The target was an HTH domain-containing protein from Halorubrum, possibly a single domain of it: MSDTRQNFLTVLTSIAVWTEEQRRGFTVSELAEHTYGVSERTVRRCVRDLQQDGFVKKREDGLYYPLMTIQPSIFHP

The starting binder was an antibody Fv: VH: QVQLQQSGAELVKPGASVKLSCTPSGFTSDVFFLQWVKQRPEQGLEWIGRIGLENGGTKYDPKFQGKATITADTSSNTAYLQLSSLTSEDTAVYYCASSDLNVLGLFSLAYWGQGTTVTVSS VL: DIEMTQSPSSLGVSVGEKVTMSCKSSQNSKGFELLDFFLAWYQQKPGQSPKLLIYWVDYRHSGVPDRFTGTGSGTDFTLTISSVKAEDLAVYYCQQRSFGPITFGAGTKLELK

Predicted structure:
Amino acid sequence: MSDTRQNFLTVLTSIAVWTEEQRRGFTVSELAEHTYGVSERTVRRCVRDLQQDGFVKKREDGLYYPLMTIQPSIFHP
Amino acid sequence: QVQLQQSGAELVKPGASVKLSCTPSGFTSDVFFLQWVKQRPEQGLEWIGRIGLENGGTKYDPKFQGKATITADTSSNTAYLQLSSLTSEDTAVYYCASSDLNVLGLFSLAYWGQGTTVTVSS
Amino acid sequence: DIEMTQSPSSLGVSVGEKVTMSCKSSQNSKGFELLDFFLAWYQQKPGQSPKLLIYWVDYRHSGVPDRFTGTGSGTDFTLTISSVKAEDLAVYYCQQRSFGPITFGAGTKLELK
């Protein structure tokens, strides 16, 4: 549980930072390059699960987009 | 405080339509999903669908396709649930609900409206 | 599709007793590895809207008394009330997913003797 929770929070943080800094969608490979300590395989699993729950959507351009704007500041209480 | 204010009770006849509203107040984000949930008397909770207030995108439970239409007015930040071709099976309390914006709360429904009772009777 | 099975459907208890109720998901975790995180518990008292008690399996929502504890993993989850109070008369629902599609269990009704 804790490793999976930590990986998920790390990936979610990376999505928020990517969205704020790059202002565009991401590929799994791009997100993984910017996700410290989490393998690309794990990033891919996390993104798949987030898509299944409706948090992100892959558009026709092949990029993933979050379905709501997440400010990186929500990870700094 | 974040609140979800719902429209008042409805007494309607079979075959009619009704449109319920849910208005957030105290929300600071342009992006929330508002969920609609049905509860018949003495029954459990049934998810109807949700709408994103930013983009109007909807998703429905298949058994509410054709029964429920969820819309939003971005200028007033209000979501609506329209129920068509009403029957006695539509007699229920209808709730709107949304998540909290803290990182752990994104995946639960922290805020619930007070509910709108719809009674379908001849 | 996920089905959430709650048990028991109802139970009667006395004030001060420990209560445990179960929520089981039909989905294998290999198909949705984050499913454990998206488990929440709600309390609904007669005549009131549901109230969030527990989210992320075991995190208490703000203002929820510490007698309420969530546990579990995989497909099996438990809500425990360590010492029931009269005000705990309610139906308790579990729920998975958050943005849609959302799945609720059928509820466990807690009745005080």
């Amino acid at each position: 549980m804790s490793d999976t929770r930590q990986n998920f929070l790390t990936v979610l943080t990376s999505i928020a930072v990517w969205t704020e800094e790059q202002r565009r969608g991401f590929t799994v490979s791009e997100l993984a390059e910017h996700t410290y300590g989490v393998s690309e395989r794990t990033v891919r699993r996390c993104v798949r699960d987030l898509q299944q729950d409706g948090f992100v959507k892959k558009r026709e351009d092949g990029l993933y987009y979050p379905l709501m704007t997440i400010q990186p500041s929500i990870f700094h209480p | 405080q974040v609140q979800l204010q719902q429209s008042g009770a409805e007494l309607v006849k079979p075959g009619a339509s009704v449109k319920l509203s849910c208005t957030p107040s105290g929300f600071t984000s342009d992006v929330f999903f508002l969920q609609w949930v049905k509860q018949r008397p003495e029954q459990g909770l049934e998810w109807i669908g949700r709408i994103g207030l930013e983009n109007g995108g909807t998703k429905y439970d298949p058994k509410f396709q054709g029964k429920a239409t969820i819309t939003a007015d971005t200028s007033s930040n209000t979501a609506y649930l329209q129920l068509s071709s009403l029957t006695s099976e539509d007699t229920a309390v209808y709730y709107c609900a949304s998540s909290d914006l803290n990182v752990l709360g994104l995946f639960s429904l922290a805020y619930w409206g007070q509910g709108t009772t719809v009674t379908v009777s001849s | 599709d996920i089905e959430m099975t709650q048990s028991p459907s109802s139970l009667g208890v006395s004030v001060g007793e420990k209560v445990t109720m179960s929520c089981k998901s039909s989905q294998n975790s290999k198909g949705f590895e984050l499913l454990d995180f998206f488990l929440a518990w709600y309390q609904q008292k007669p005549g009131q809207s549901p109230k969030l008690l527990i989210y992320w399996v075991d995190y208490r929502h703000s203002g929820v008394p510490d007698r309420f504890t969530g546990t579990g993993s995989g497909t099996d989850f438990t809500l425990t009330i360590s010492s029931v109070k009269a005000e705990d008369l309610a139906v308790y629902y579990c729920q998975q997913r958050s943005f849609g599609p959302i799945t609720f269990g059928a509820g466990t009704k807690l009745e005080l003797k």

The site combined a helical surface of the target, including Arg5, Phe8, Leu9, Leu12, Asp49 and Asp53, with loops around Phe55 and from Leu67 toward the C-terminus. At the start, the light chain covered much of the helical surface, while the heavy chain reached target Phe8, Leu12, Leu67 and Phe75. Residues are numbered sequentially along each chain, not by an antibody scheme. Nothing was measured at the bench; all structures and outcomes were computed.

Trial 1 made light-chain W56I/D58Y/F99R, a variant expected to bind the target less tightly than the parent sequence, meaning the best design so far. In the parent, light-chain Trp56 lay against target Arg5, Phe8 and Leu9, light-chain Asp58 formed a salt bridge with that arginine, and light-chain Phe99 rested on target Phe55 and Met68. The variant could not be placed reliably on the target. Removing two aromatic contacts and a charge pair plausibly explained the loss, but their shares could not be separated.

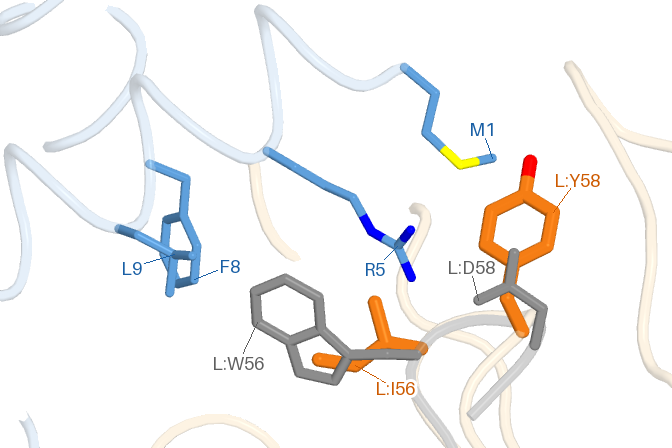
Light-chain W56I/D58Y is laid onto the parent's pose near target Arg5, Phe8 and Leu9, with old side chains gray, new ones orange and target residues blue. Each close-up shows one of several predicted models, with close polar atoms joined by dashes; the text follows the consensus of the predictions, so the two can differ.

Trial 2 made heavy-chain L104Y, and in simulations of the complex the variant was predicted to bind more favorably than the parent sequence. The leucine in CDR-H3 had only grazed target Leu9, whereas the tyrosine packed against Leu9, Ser73, His76 and Pro77. Its longer, flat side chain apparently spanned the gap between the helix and the target's C-terminal tail. Elsewhere, heavy-chain Thr28 and Ser29 gained hydrogen bonds to target Gln71 and Thr69, respectively. The substitution was carried forward.

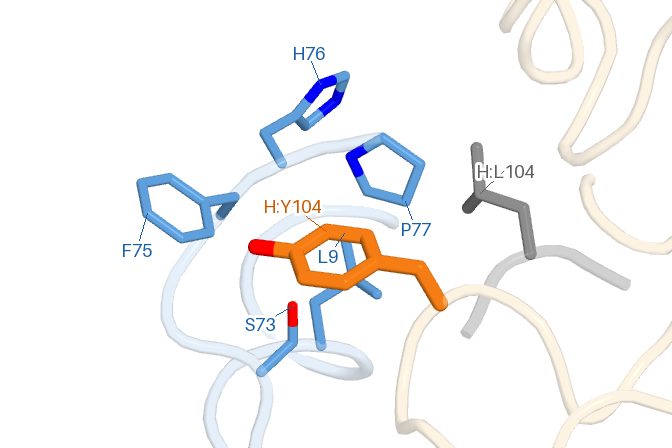
Heavy-chain L104Y is shown with target Leu9, Ser73, Phe75, His76 and Pro77.

Trial 3 introduced light-chain E33S/F99N, after which the target was predicted to be bound better than by the parent sequence. Light-chain Glu33 had formed a salt bridge with target Arg45 but also sat near the negative charge of target Asp49, which the serine merely brushed. Light-chain Asn99 gave up the phenylalanine's contacts with target Gly54 and Met68, stayed against Phe55 and hydrogen-bonded to the backbone of Asp53. Relief of repulsion or the new hydrogen bond may have helped. Packing also shifted, with heavy-chain Leu106 and Phe107 gaining contacts and light-chain Phe32 losing some. Both substitutions were kept.

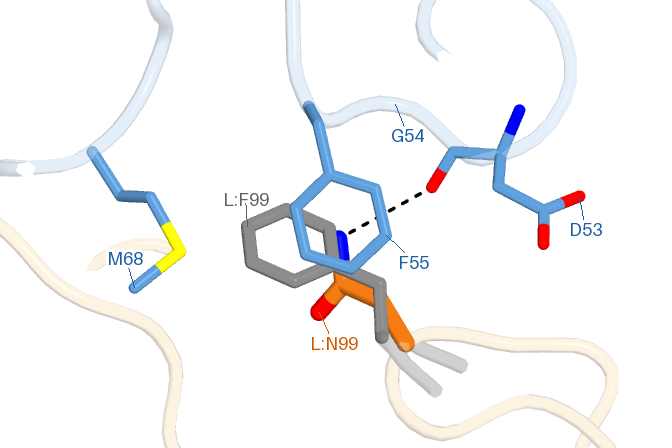
Light-chain F99N is shown with target Asp53, Gly54, Phe55 and Met68.

In trial 4, the computed outcome of heavy-chain F33Y/L106Y was a large loss of target engagement. Heavy-chain Phe33 had contacted target Leu67 and Met68, and heavy-chain Leu106 had nestled among target Leu12, Phe55, Met68 and Ile70. No dependable pose emerged. A tyrosine may have been too bulky for the leucine's hydrophobic pocket, and either new hydroxyl could have been buried without a partner. The parent sequence was retained.

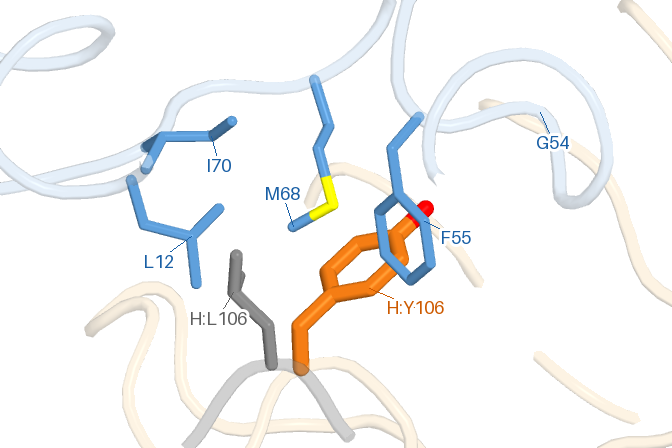
Heavy-chain L106Y is laid onto the parent's pose among target Leu12, Phe55, Met68 and Ile70.

Trial 5 paired heavy-chain N102L with light-chain L34Y, giving a variant expected to bind far less tightly than the parent sequence. Heavy-chain Asn102 had lightly touched target Gln71 and Ser73. Light-chain Leu34 had packed against target Thr4, Phe8 and Arg45, with a backbone hydrogen bond to Asp49. One substitution put a hydrophobic group beside polar residues and the other added bulk, but without a trustworthy structure neither could be singled out. The pair was dropped.

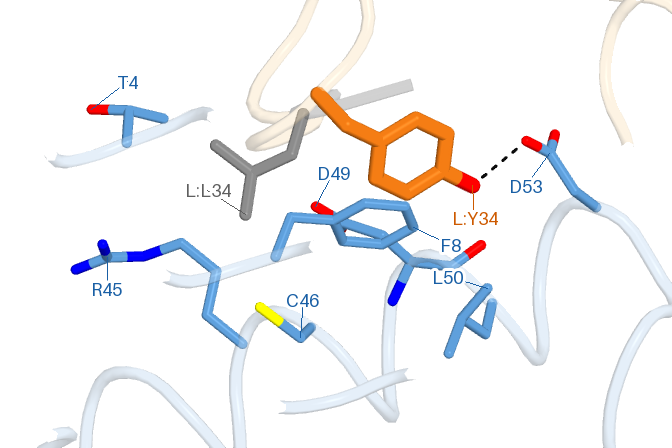
Light-chain L34Y is shown with target Thr4, Phe8, Arg45 and Asp49.

Trial 6 combined heavy-chain F33L with light-chain V57S, and modelled binding was much less favorable than for the parent sequence. Light-chain Val57 had made only marginal contact with target Arg5, while the ring of heavy-chain Phe33 had covered target Leu67 and Met68. Losing the ring was one plausible cause, although the valine might have supported CDR-L2. The variant's placement was uncertain, and neither substitution was kept.

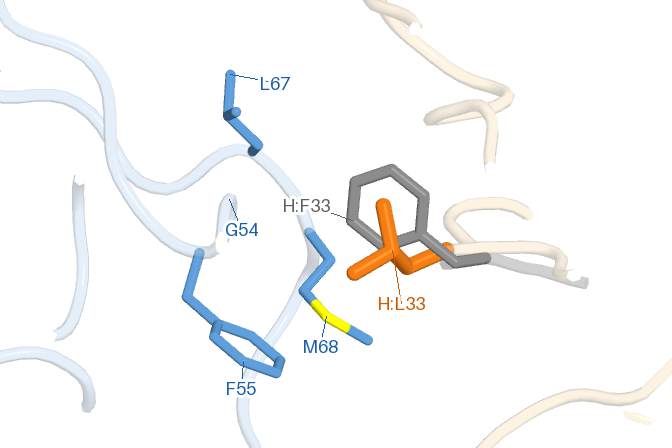
Heavy-chain F33L is shown with target Gly54, Phe55, Leu67 and Met68.

Following heavy-chain K59Y and light-chain W56Y in trial 7, the target was predicted to be bound far worse than by the parent sequence. Heavy-chain Lys59 had scarcely reached target Gln52. Light-chain Trp56 had lain against target Arg5 and Leu9 and made a backbone hydrogen bond to the arginine. Tyrosine offers less surface than tryptophan, so this result and trial 1 suggested a need for the larger ring, though neither isolated it or yielded a reliable pose. The variant was discarded.

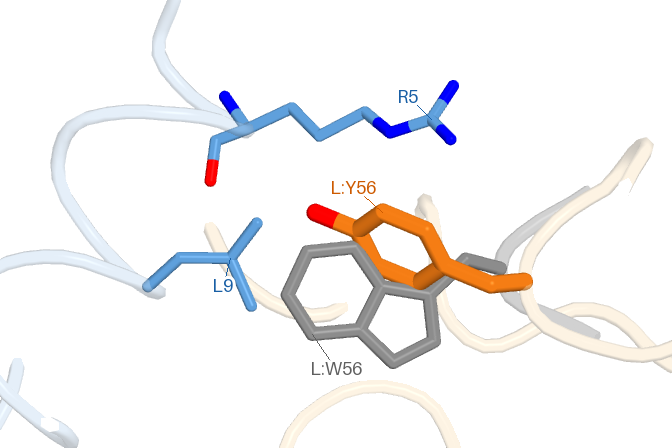
Light-chain W56Y is shown with target Arg5 and Leu9.

Trial 8 made heavy-chain Y104L and light-chain L35G, and the modelled effect on engagement was a large loss. The first undid trial 2, removing the ring that touched target Leu9, Ser73, His76 and Pro77. The second removed a leucine side chain lodged among target Phe8, Asp49, Asp53 and Phe55, and glycine may also have loosened CDR-L1. Both could have contributed, but the complex was too uncertain to show how. The parent sequence stood.

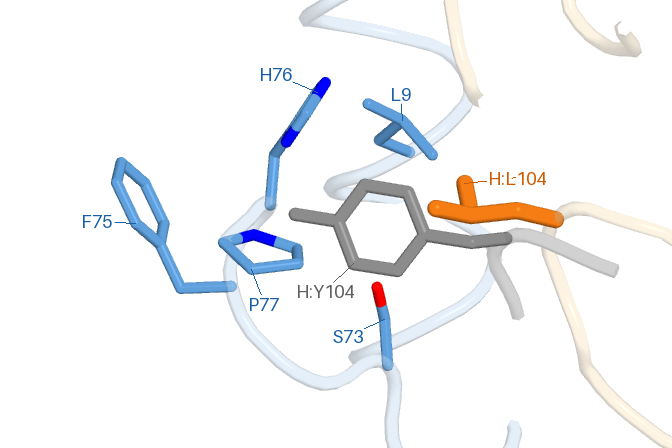
Heavy-chain Y104L is shown with target Leu9, Ser73, His76 and Pro77.

Trial 9 joined heavy-chain K59I/D100N to light-chain Y55H, and this variant was expected to bind much less tightly than the parent sequence. All three original residues had made only glancing contacts: heavy-chain Lys59 with target Gln52, heavy-chain Asp100 with target Met68, and the light-chain framework residue Tyr55 with target His76 and Pro77. Those contacts did not explain so large a loss, and no clear pose was found. None of the three was kept.

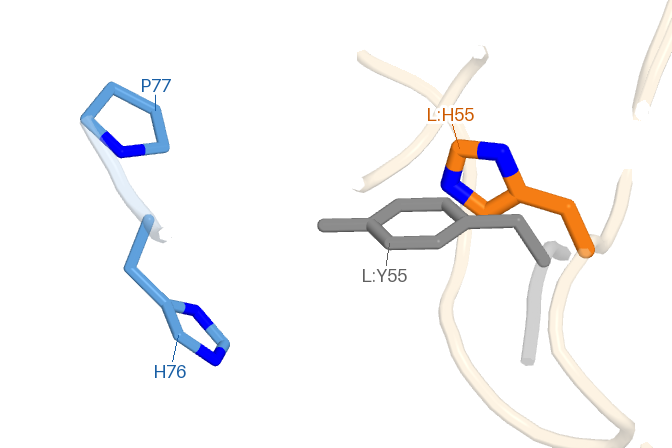
Light-chain Y55H is shown with target His76 and Pro77.

Trial 10 made heavy-chain F33I alone, and in simulations the variant was predicted to bind far less favorably than the parent sequence. It had no well-defined pose, but the loss could be assigned to one position. Isoleucine is hydrophobic, yet shorter than phenylalanine and branched near the backbone, so it probably could not reproduce the ring's fit against target Leu67 and Met68. The tyrosine and leucine variants of trials 4 and 6 were consistent with a specific need for phenylalanine, which stayed.

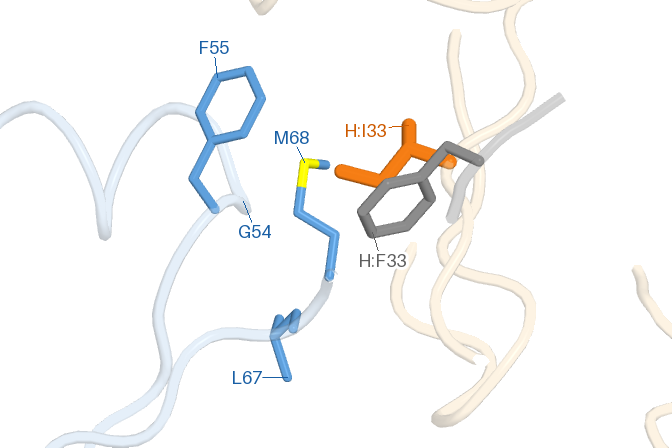
Heavy-chain F33I is shown with target Gly54, Phe55, Leu67 and Met68.

After heavy-chain N102K in trial 11, the target was predicted to be bound much worse than by the parent sequence. The asparagine's faint contacts with target Gln71 and Ser73 did not account for this, and the variant could not be positioned with confidence. Together with the leucine in trial 5, the result suggested that this part of CDR-H3 tolerated long or hydrophobic side chains poorly. The substitution was rejected.

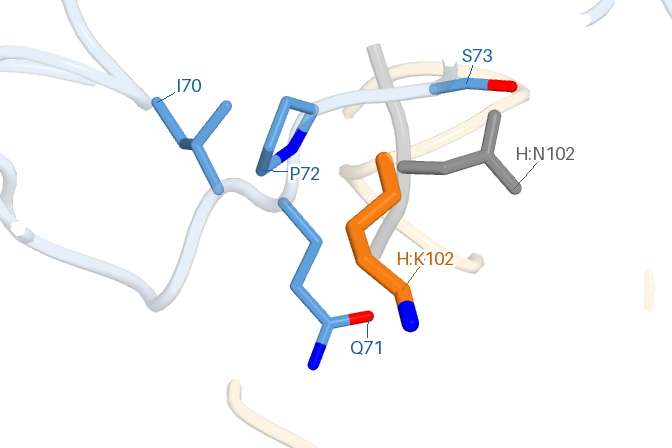
Heavy-chain N102K is laid onto the parent's pose beside target Ile70, Gln71, Pro72 and Ser73.

In trial 12, the computed result of heavy-chain F32L/S99N was a steep fall in engagement. Both original residues had only skimmed target Met68, and the variant gave no credible complex, so direct contacts left the result unexplained. Either residue may have helped to shape the heavy-chain loops. The parent sequence was unchanged.

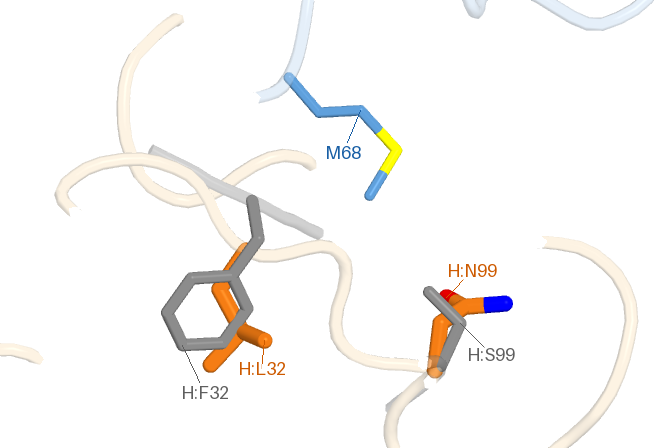
Heavy-chain F32L/S99N is shown with target Met68.

Trial 13 combined heavy-chain V31Y with light-chain K30Q/L34Y, a variant expected to bind more tightly than the parent sequence. Heavy-chain Tyr31 kept the valine's contact with target Met68 and its main-chain pairing with Thr69, while adding packing against Leu67 and a hydrogen bond to the backbone of Pro66. A ring tipped with a hydroxyl seemed suited to this mix of nonpolar side chains and exposed backbone. Light-chain residue 30 had no steady target contact before or after. Light-chain Tyr34 lay against target Phe8 and Asp49, while the neighboring light-chain Leu35 lost contact with target Phe8 and Asp53. All three substitutions were carried forward, with none individually credited. L34Y was evidently acceptable here, which shifted suspicion in trial 5 toward heavy-chain N102L.

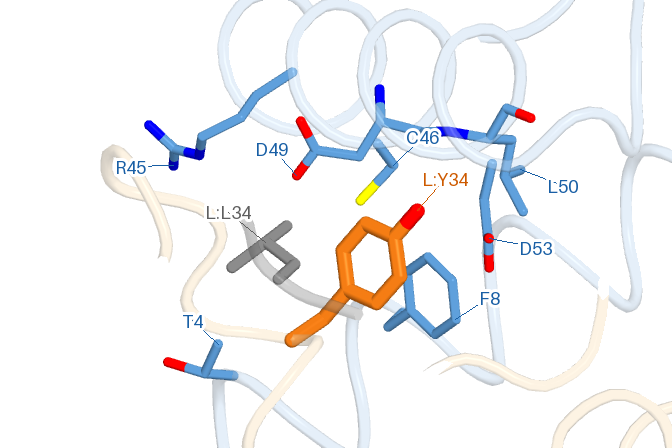
Light-chain L34Y is shown with target Thr4, Phe8, Arg45, Asp49 and Asp53.

Trial 14 made heavy-chain F32M and light-chain F32L, and the variant was computed to bind about as favorably as the parent sequence. Heavy-chain Met32 brushed target Met68 and light-chain Leu32 packed against target Asp49 and Gln52, just as the phenylalanines had. Neither position therefore appeared to require a ring. New hydrogen bonds from light-chain Ser33 and Tyr34 to target Asp49 and Asp53, respectively, brought no net gain, and the variant was not adopted.

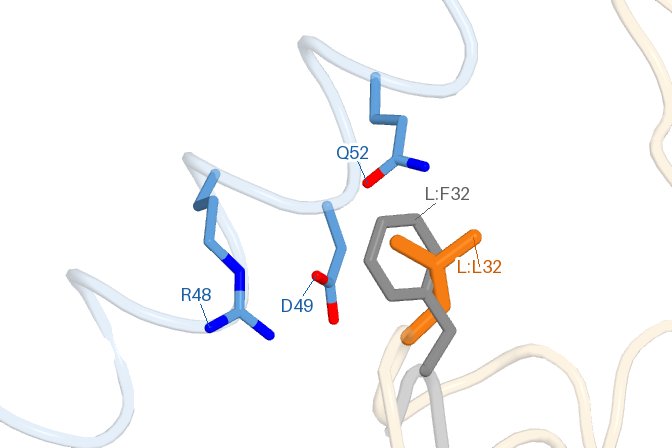
Light-chain F32L is shown with target Arg48, Asp49 and Gln52.

Following heavy-chain N102S in trial 15, the target was predicted to be bound about as well as by the parent sequence. Serine preserved the light touch on target Gln71 and Ser73, although some packing was lost elsewhere. Set beside the lysine and leucine variants, this suggested that the position suited a small polar side chain. The asparagine was retained.

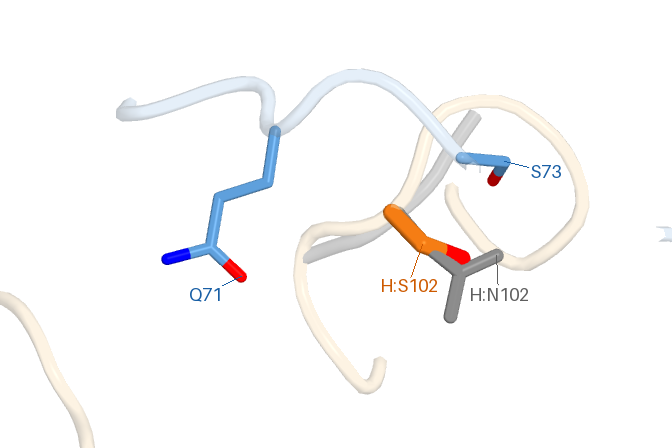
Heavy-chain N102S is shown with target Gln71 and Ser73.

In trial 16, the modelled outcome of heavy-chain N55H/G57D was improved engagement. Neither CDR-H2 position had been in steady contact with the target. Heavy-chain His55 now packed against target Leu67 and hydrogen-bonded to its backbone, a double role suited to a polar ring, and heavy-chain Phe32 settled against target Met68. Heavy-chain Asp57 made no steady contact, so the histidine offered the more direct explanation, though it was not tested alone. Both substitutions were kept.

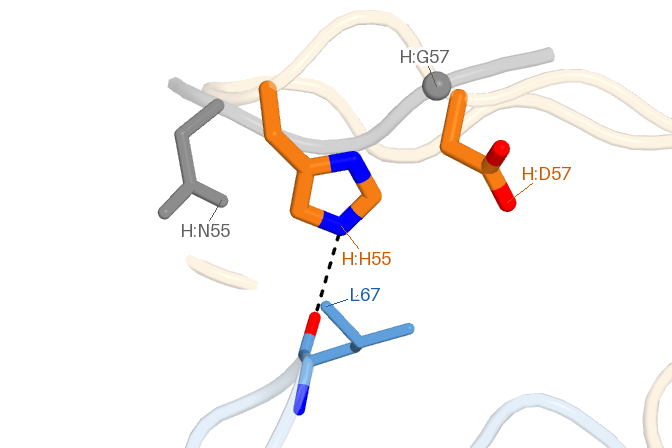
Heavy-chain N55H/G57D is shown with target Leu67.

The best design overall came from trial 16 and was predicted to bind far better than the start, with a confidently modelled interface. It carried heavy-chain V31Y/N55H/G57D/L104Y and light-chain K30Q/E33S/L34Y/F99N.

Its sequence was: VH: QVQLQQSGAELVKPGASVKLSCTPSGFTSDYFFLQWVKQRPEQGLEWIGRIGLEHGDTKYDPKFQGKATITADTSSNTAYLQLSSLTSEDTAVYYCASSDLNVYGLFSLAYWGQGTTVTVSS VL: DIEMTQSPSSLGVSVGEKVTMSCKSSQNSQGFSYLDFFLAWYQQKPGQSPKLLIYWVDYRHSGVPDRFTGTGSGTDFTLTISSVKAEDLAVYYCQQRSNGPITFGAGTKLELK

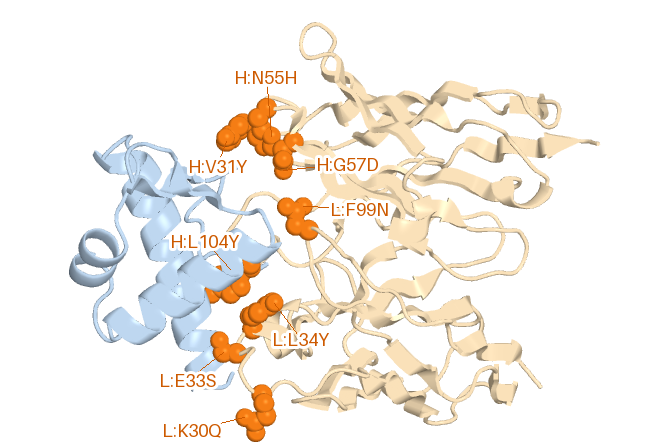
The whole final complex is shown with the target pale blue, the binder pale orange and side chains that differ from the start as orange spheres.

The predictions favored a binder that combined hydrophobic packing with hydrogen bonds to the target's backbone. Along target Pro66 to Gln71, that meant phenylalanine at heavy-chain 33, rings able to hydrogen-bond at heavy-chain 31 and 55, and main-chain pairing from heavy-chain Leu101 and Val103. The patch around target Phe8, Leu12 and Phe55 took the nonpolar heavy-chain Leu106 and Phe107, while a tyrosine at heavy-chain 104 linked target Leu9 to His76. Light-chain Tyr34, Phe37 and Trp56 supplied aromatic cover for the helices, and light-chain Asp58 and Arg97 complemented the charges of target Arg5 and Asp53. Small neutral polar residues were favored at heavy-chain 102 and, as a pair, at light-chain 33 and 99.

The clearest things to avoid were isoleucine at heavy-chain 33 and lysine at heavy-chain 102. Less certainly, since they came in combinations, the predictions also disfavored enlarging heavy-chain Leu106, shrinking light-chain Leu35 or Trp56, and placing negative charge beside target Asp49. A residue that scarcely contacted the target was not necessarily safe to change.